# Substitutions in a minibinder against the UPF0235 protein SAMN02745218_01748

The starting design was a 94-residue minibinder that lay with its first strand and second helix against the bacterial UPF0235 protein SAMN02745218_01748. All structures and binding outcomes described here were computed, and none was measured.

Target sequence: MVFLREEKEAVVFKVRVQPRAARNELAGLHEDALKIRLTAPPVEGEANEALRVFLARLLGVPRSQVEIAAGQKGRSKLIRVKGIAAGRILSLLETTTGARNNG

Starting design: SERERRRRELRREIEEFMRRMARRRRRINPEDEEKMEEFEERLKEFIRRLRRRFSLEEVREVLEELRRELGGESEVFIFVFGDGALELPIPVPQ

Binder strand 1 paired with the target's N-terminal strand, with V76, I78 and V80 forming backbone hydrogen bonds to target E6, L4 and V2, respectively. Binder F77, F79 and F81 between them covered target R5, F3 and M1, while I78 and V80 reached L90 and L93 on a target helix. From helix 2, binder E40 and K44 rested on target F3 and formed salt bridges with target R5 and D32, respectively.

Step 1. The substitution E75→T replaced a strand 1 glutamate that lay close to the like charge of target E7. Predicted binding was stronger, and the variant became the current lead. The threonine packed against target R5. Relief of charge repulsion and the new packing probably both contributed.

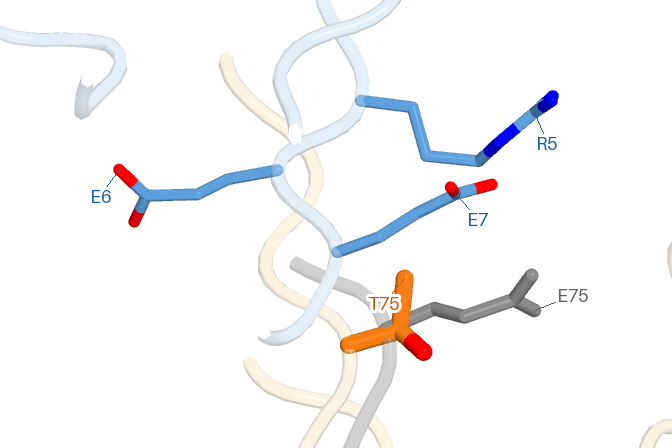
Binder E75→T with target R5, E6 and E7, showing the old side chain in gray, the new one in orange and target residues in blue. Each close-up shows one of several predicted models, with close polar atoms joined by dashes; the text counts only contacts that most of the models share.

Step 2. A85→V enlarged a strand 2 residue that had no stable contact with the target. The result was a predicted gain, and the valine was carried forward. It only grazed target L90, and a salt bridge from binder E73 to target K8 was lost, so the contacts explain little. Valine favors strand conformations and may have steadied the binder's own sheet.

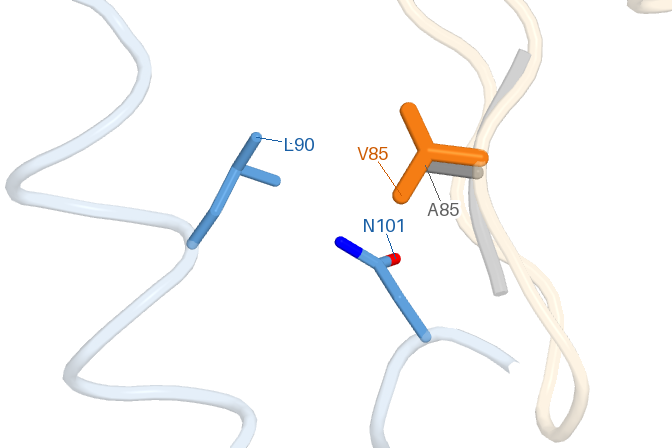
Binder A85→V with target L90 and N101.

Step 3. F79→G removed the strand 1 ring that lay across target M1 and F3. The variant was inferior to the current lead by the score. Glycine made only glancing contact with target M1, V2 and F3. Binder L43 and I47 picked up some packing on this patch, but binder R48, I78 and V80 lost theirs on target M1, L4 and V2. The ring therefore seemed to seat its neighbors as well as bury surface itself.

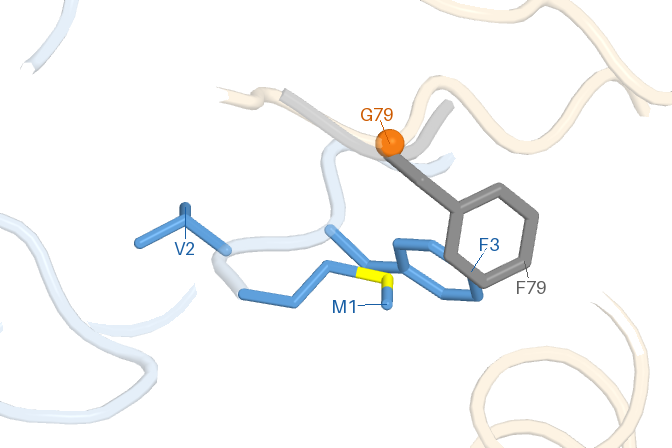
Binder F79→G with target M1, V2 and F3.

Step 4. F77→M put a flexible side chain in place of the strand 1 phenylalanine resting on target F3 and R5. Predicted binding weakened. Methionine reached the same two residues, although binder E33 no longer packed against target L78. A flat, rigid ring probably fits against an aromatic group and an arginine better than a thioether chain does.

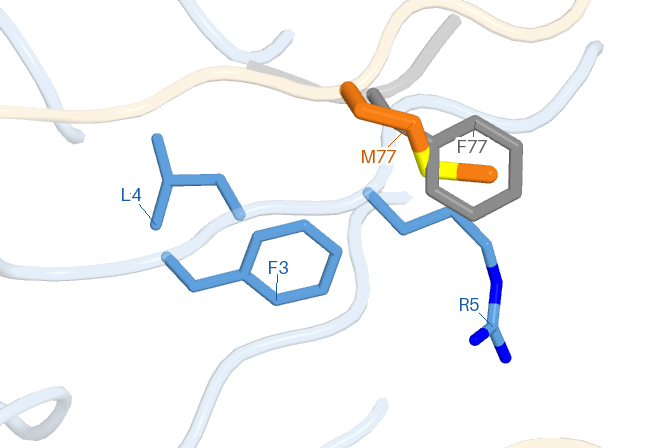
Binder F77→M with target F3, L4 and R5.

Step 5. R24→E/E64→R reversed one charge in helix 1 and another in helix 3, both at positions without a lasting target contact. Predicted binding was essentially unchanged, and the pair was not retained. Neither new residue engaged the target. The salt bridge between binder E73 and target K8 reappeared without evident benefit.

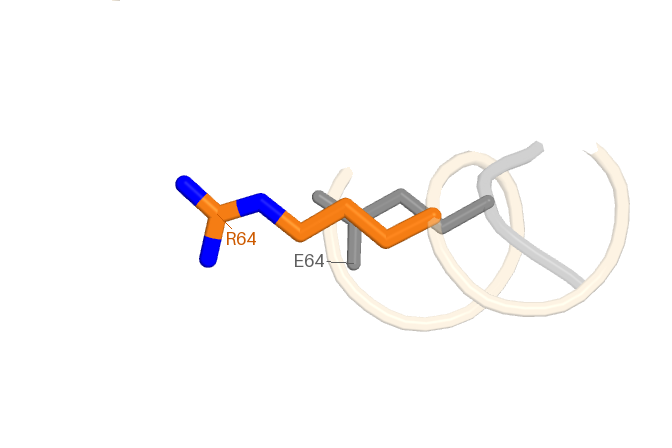
Binder E64→R, with no target residue near enough to be drawn.

Step 6. T75→I exchanged the threonine lying against target R5 for a larger, wholly nonpolar branched residue. This brought a predicted loss. Isoleucine still touched R5, but binder E33 lost its salt bridges to target R5 and R80 and its packing on target L78. A small polar side chain may suit this charged end of the target strand better, and the added bulk may have shifted helix 2.

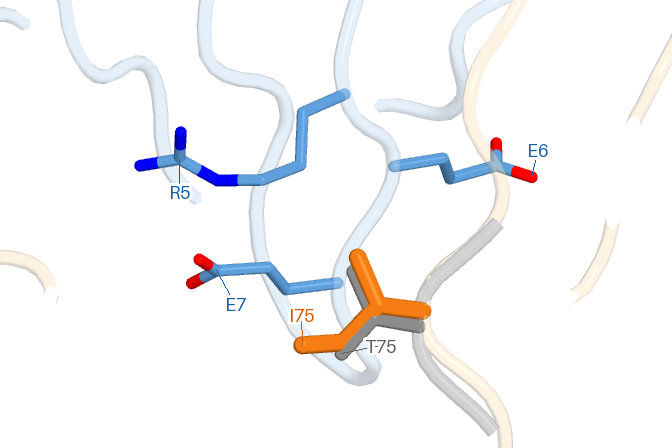
Binder T75→I with target R5, E6 and E7.

Step 7. V76→F/F81→G altered both ends of strand 1, where V76 shared a backbone hydrogen bond with target E6 and F81 covered target M1. Predicted binding was weaker than for the current lead. F76 lacked the hydrogen bond and merely brushed target L4 and R5, G81 held no contact, and binder V80 stopped packing against target V2. The pairing appeared to loosen at both ends, but the loss cannot be apportioned between the substitutions.

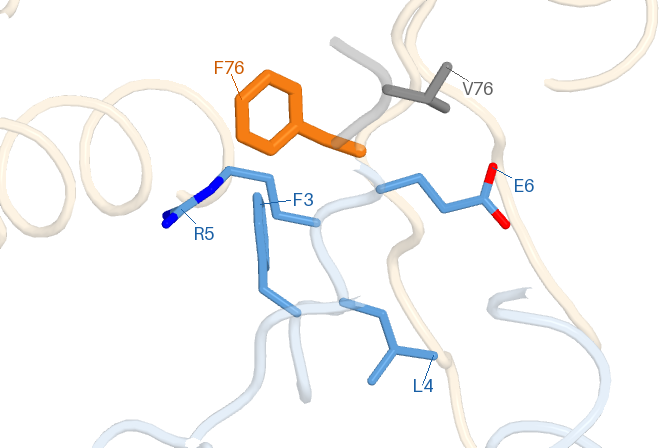
Binder V76→F with target F3, L4, R5 and E6.

Step 8. M36→L changed a helix 2 methionine that leaned on target R5. By the score, the variant was inferior. Leucine kept no regular contact with the target, and binder E33 again lost its interactions with target R5, L78 and R80. The longer, unbranched methionine probably spanned a gap to R5 that leucine could not.

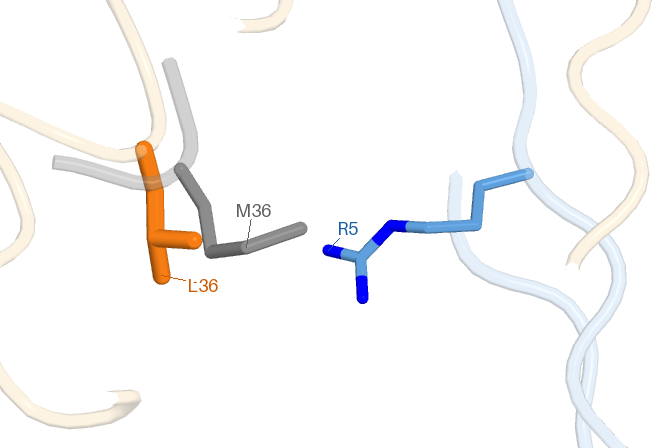
Binder M36→L with target R5.

Step 9. E37→W/V76→E replaced the helix 2 glutamate that formed a salt bridge with target K14, together with the valine paired to target E6. A predicted loss followed. Tryptophan only skimmed K14, while E76 preserved the backbone hydrogen bond and binder E73 regained its bridge to target K8. The missing K14 bridge is one plausible cause and a new negative charge near target E6 is another, but neither substitution was tested alone.

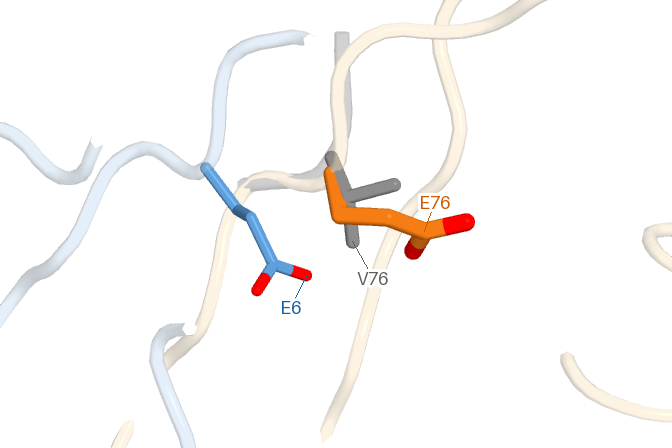
Binder V76→E with target E6.

Step 10. I78→G deleted a side chain in the middle of strand 1, where isoleucine both packed against target L4 and bonded to its backbone. Predicted binding was far weaker. The hydrogen bond survived but the packing did not, and binder E33 lost its contacts with target R5, L78 and R80. New contacts from binder V85 to target L90 and E94, and from binder E87 to L90, did not compensate. Glycine likely left a hydrophobic cavity and made the strand more flexible.

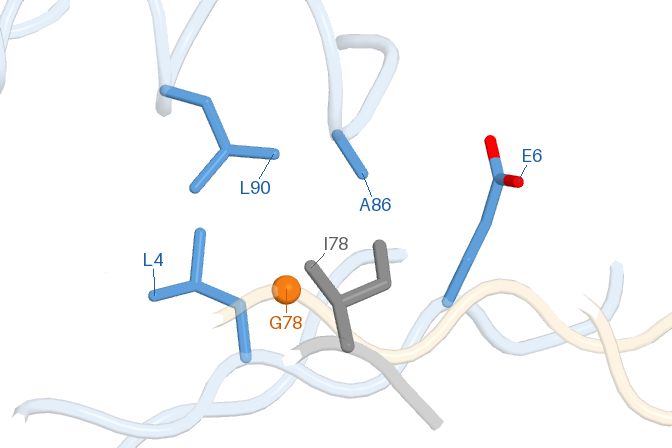
Binder I78→G with target L4, E6, A86 and L90.

Step 11. T75→R introduced a long, positively charged side chain where threonine met target R5. The outcome was a predicted loss. Arginine gave up that packing and made only marginal contact with target E6. Although target E6 and E7 are acidic, repulsion from R5 may have offset any attraction. Of the four residues examined here, the small, neutral, polar threonine was favored.

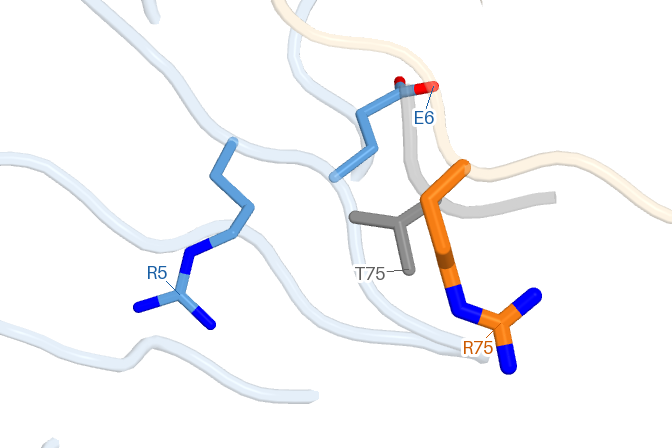
Binder T75→R with target R5 and E6.

Step 12. F79→I placed a branched aliphatic residue at the site of the ring covering target M1 and F3. The predicted loss was large. Isoleucine still contacted both residues, while binder E33 left target L78 and binder E41 was no longer near the like charge of target D32. These changes do not account for the size of the loss. Together with step 3, the result suggested that this site depends on the size and flat shape of the ring, beyond hydrophobicity alone.

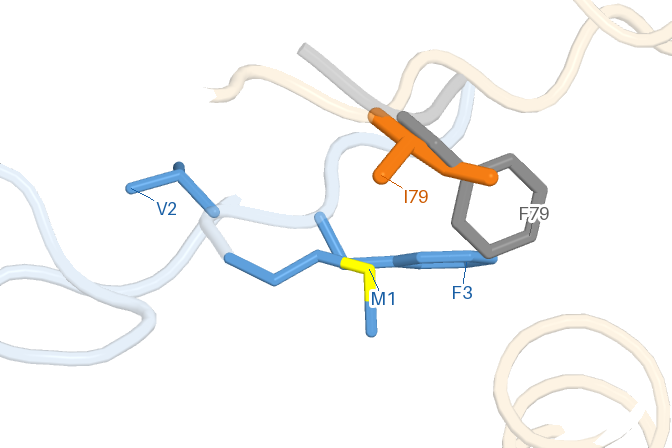
Binder F79→I with target M1, V2 and F3.

Step 13. M18→R/E31→G changed a helix 1 methionine and a glutamate in the loop before helix 2, neither in sustained contact with the target. The variant was far superior by the score and became the current lead with both substitutions. The new residues also stayed off the target, so the contacts offer no explanation. An effect within the binder is possible, such as a loop conformation open to glycine or a more favorable surface charge.

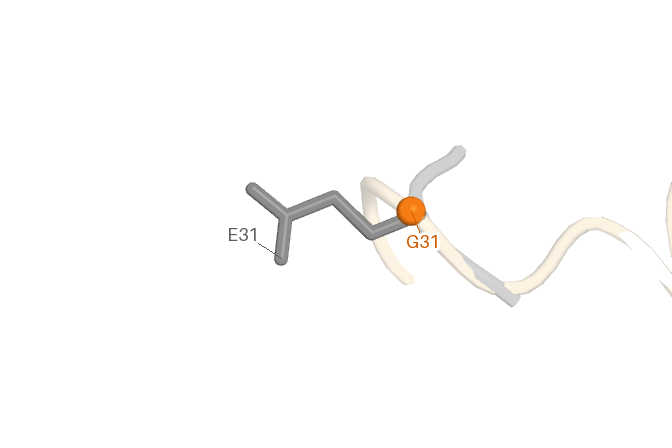
Binder E31→G, with no target residue close enough to appear.

Step 14. E64→R/V76→T combined a charge reversal in helix 3, away from the target, with replacement of the valine whose backbone bonded to target E6. Predicted binding stayed about level, and the current lead was kept. R64 made no persistent contact, and T76 maintained the hydrogen bond. Threonine shares valine's branched shape and probably supported the strand equally well.

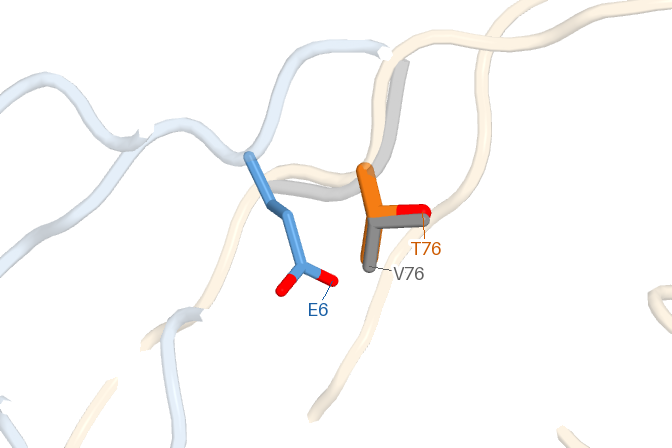
Binder V76→T with target E6.

Step 15. I78→V/F81→M shortened the isoleucine on target L4 and replaced the ring on target M1. Predicted binding was weaker. V78 kept both its hydrogen bond and its packing with L4 and also touched target L90, and M81 still met M1, but binder V80 lost contact with target L93. The smaller side chains may have filled the interface less well, though either substitution could have been responsible.

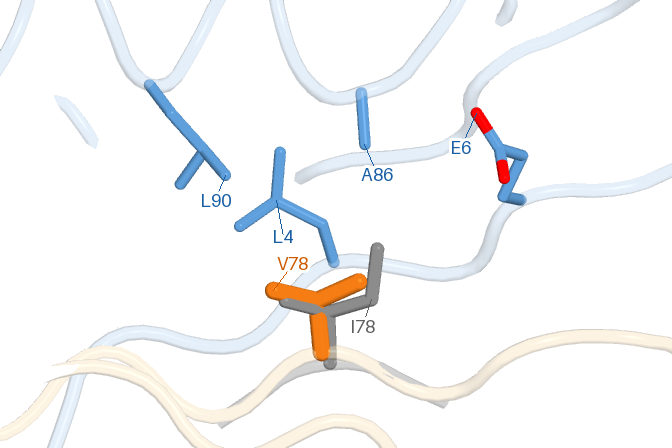
Binder I78→V with target L4, E6, A86 and L90.

Step 16. V76→T was made alone at the position paired with target E6. There was no appreciable predicted gain or loss, and valine remained in the current lead. The backbone hydrogen bond persisted, as in step 14. This position seemed to contribute mainly through its backbone, with little need for a fully nonpolar side chain.

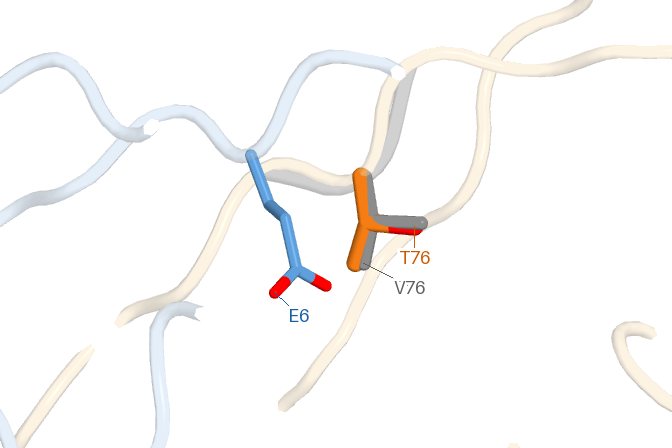
Binder V76→T beside target E6.

Step 17. A22→S added a hydroxyl to a helix 1 residue that did not engage the target. The variant was comparable to the current lead by the score and was not adopted. Serine likewise formed no stable target contact, and so small a change outside the interface was presumably easy to accommodate.

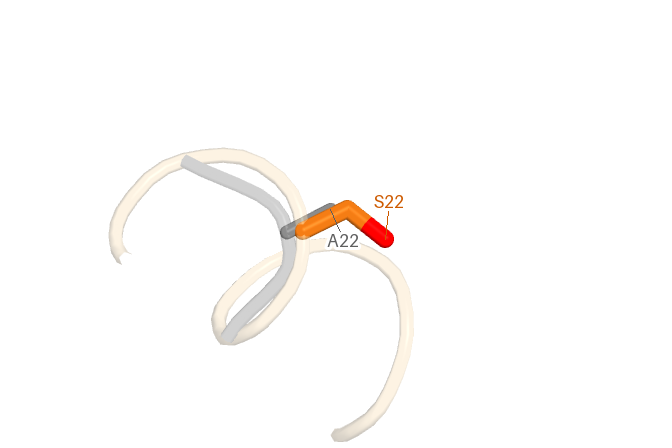
Binder A22→S, with no target residue within drawing range.

Step 18. R18→M/L70→V restored the original methionine in helix 1 and shortened a loop leucine, at two positions lacking regular target contact. Predicted binding was much the same, so the current lead stood. Neither new residue engaged the target. The predicted gain of step 13 thus survived without R18, which hints at a role for G31, although the accompanying L70→V prevents a clean assignment.

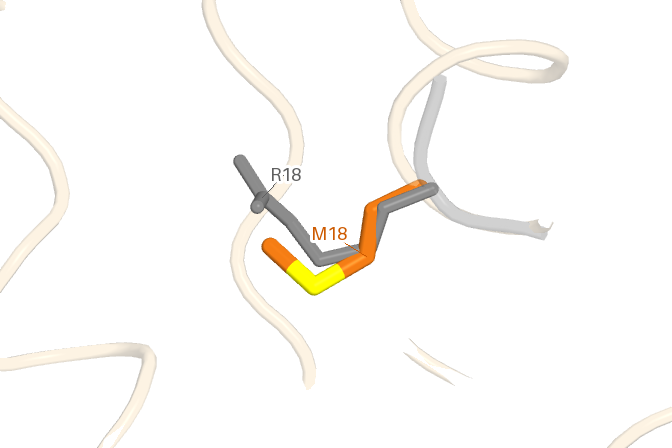
Binder R18→M, with no target residue near enough to be shown.

The best design overall was the one from step 13, carrying M18→R/E31→G/E75→T/A85→V. Its predicted binding was far stronger than that of the starting design, and its interface was modelled with confidence.

Final design: SERERRRRELRREIEEFRRRMARRRRRINPGDEEKMEEFEERLKEFIRRLRRRFSLEEVREVLEELRRELGGESTVFIFVFGDGVLELPIPVPQ

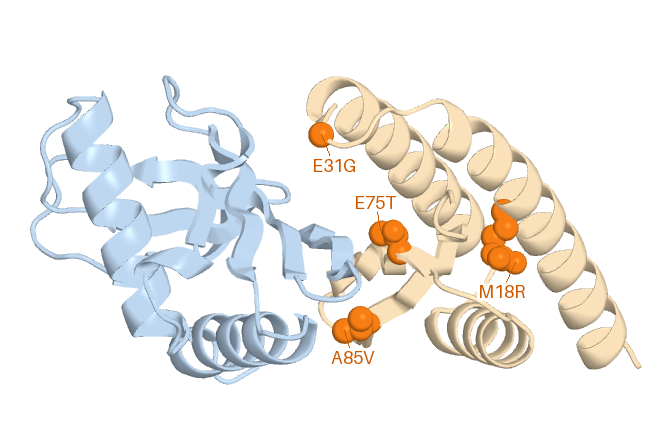
The final complex, with the target in pale blue, the binder in pale orange and the side chains that differ from the start as orange spheres.

For this target, the predictions favored a binder strand that pairs through positions 76, 78 and 80 with target E6, L4 and V2 and covers the adjoining hydrophobic surface. They preferred phenylalanine at binder 77 and 79, over target R5, F3 and M1, and isoleucine at 78 against target L4. Binder F81 is best retained on target M1, though it was only changed alongside other substitutions. Position 75 favored a small, neutral, polar residue, and 76 accepted valine or threonine.

On helix 2, the favored arrangement kept binder M36 against target R5, with salt bridges from binder E33 and E40 to target R5, binder E37 to target K14, and binder K44 to target D32. Positions with little or no target contact also mattered, as V85 and the R18/G31 pair showed. The predictions argued against glycine in the paired strand, non-aromatic replacements at binder 77 or 79, charged or bulkier residues at 75, and a shorter, branched side chain at 36.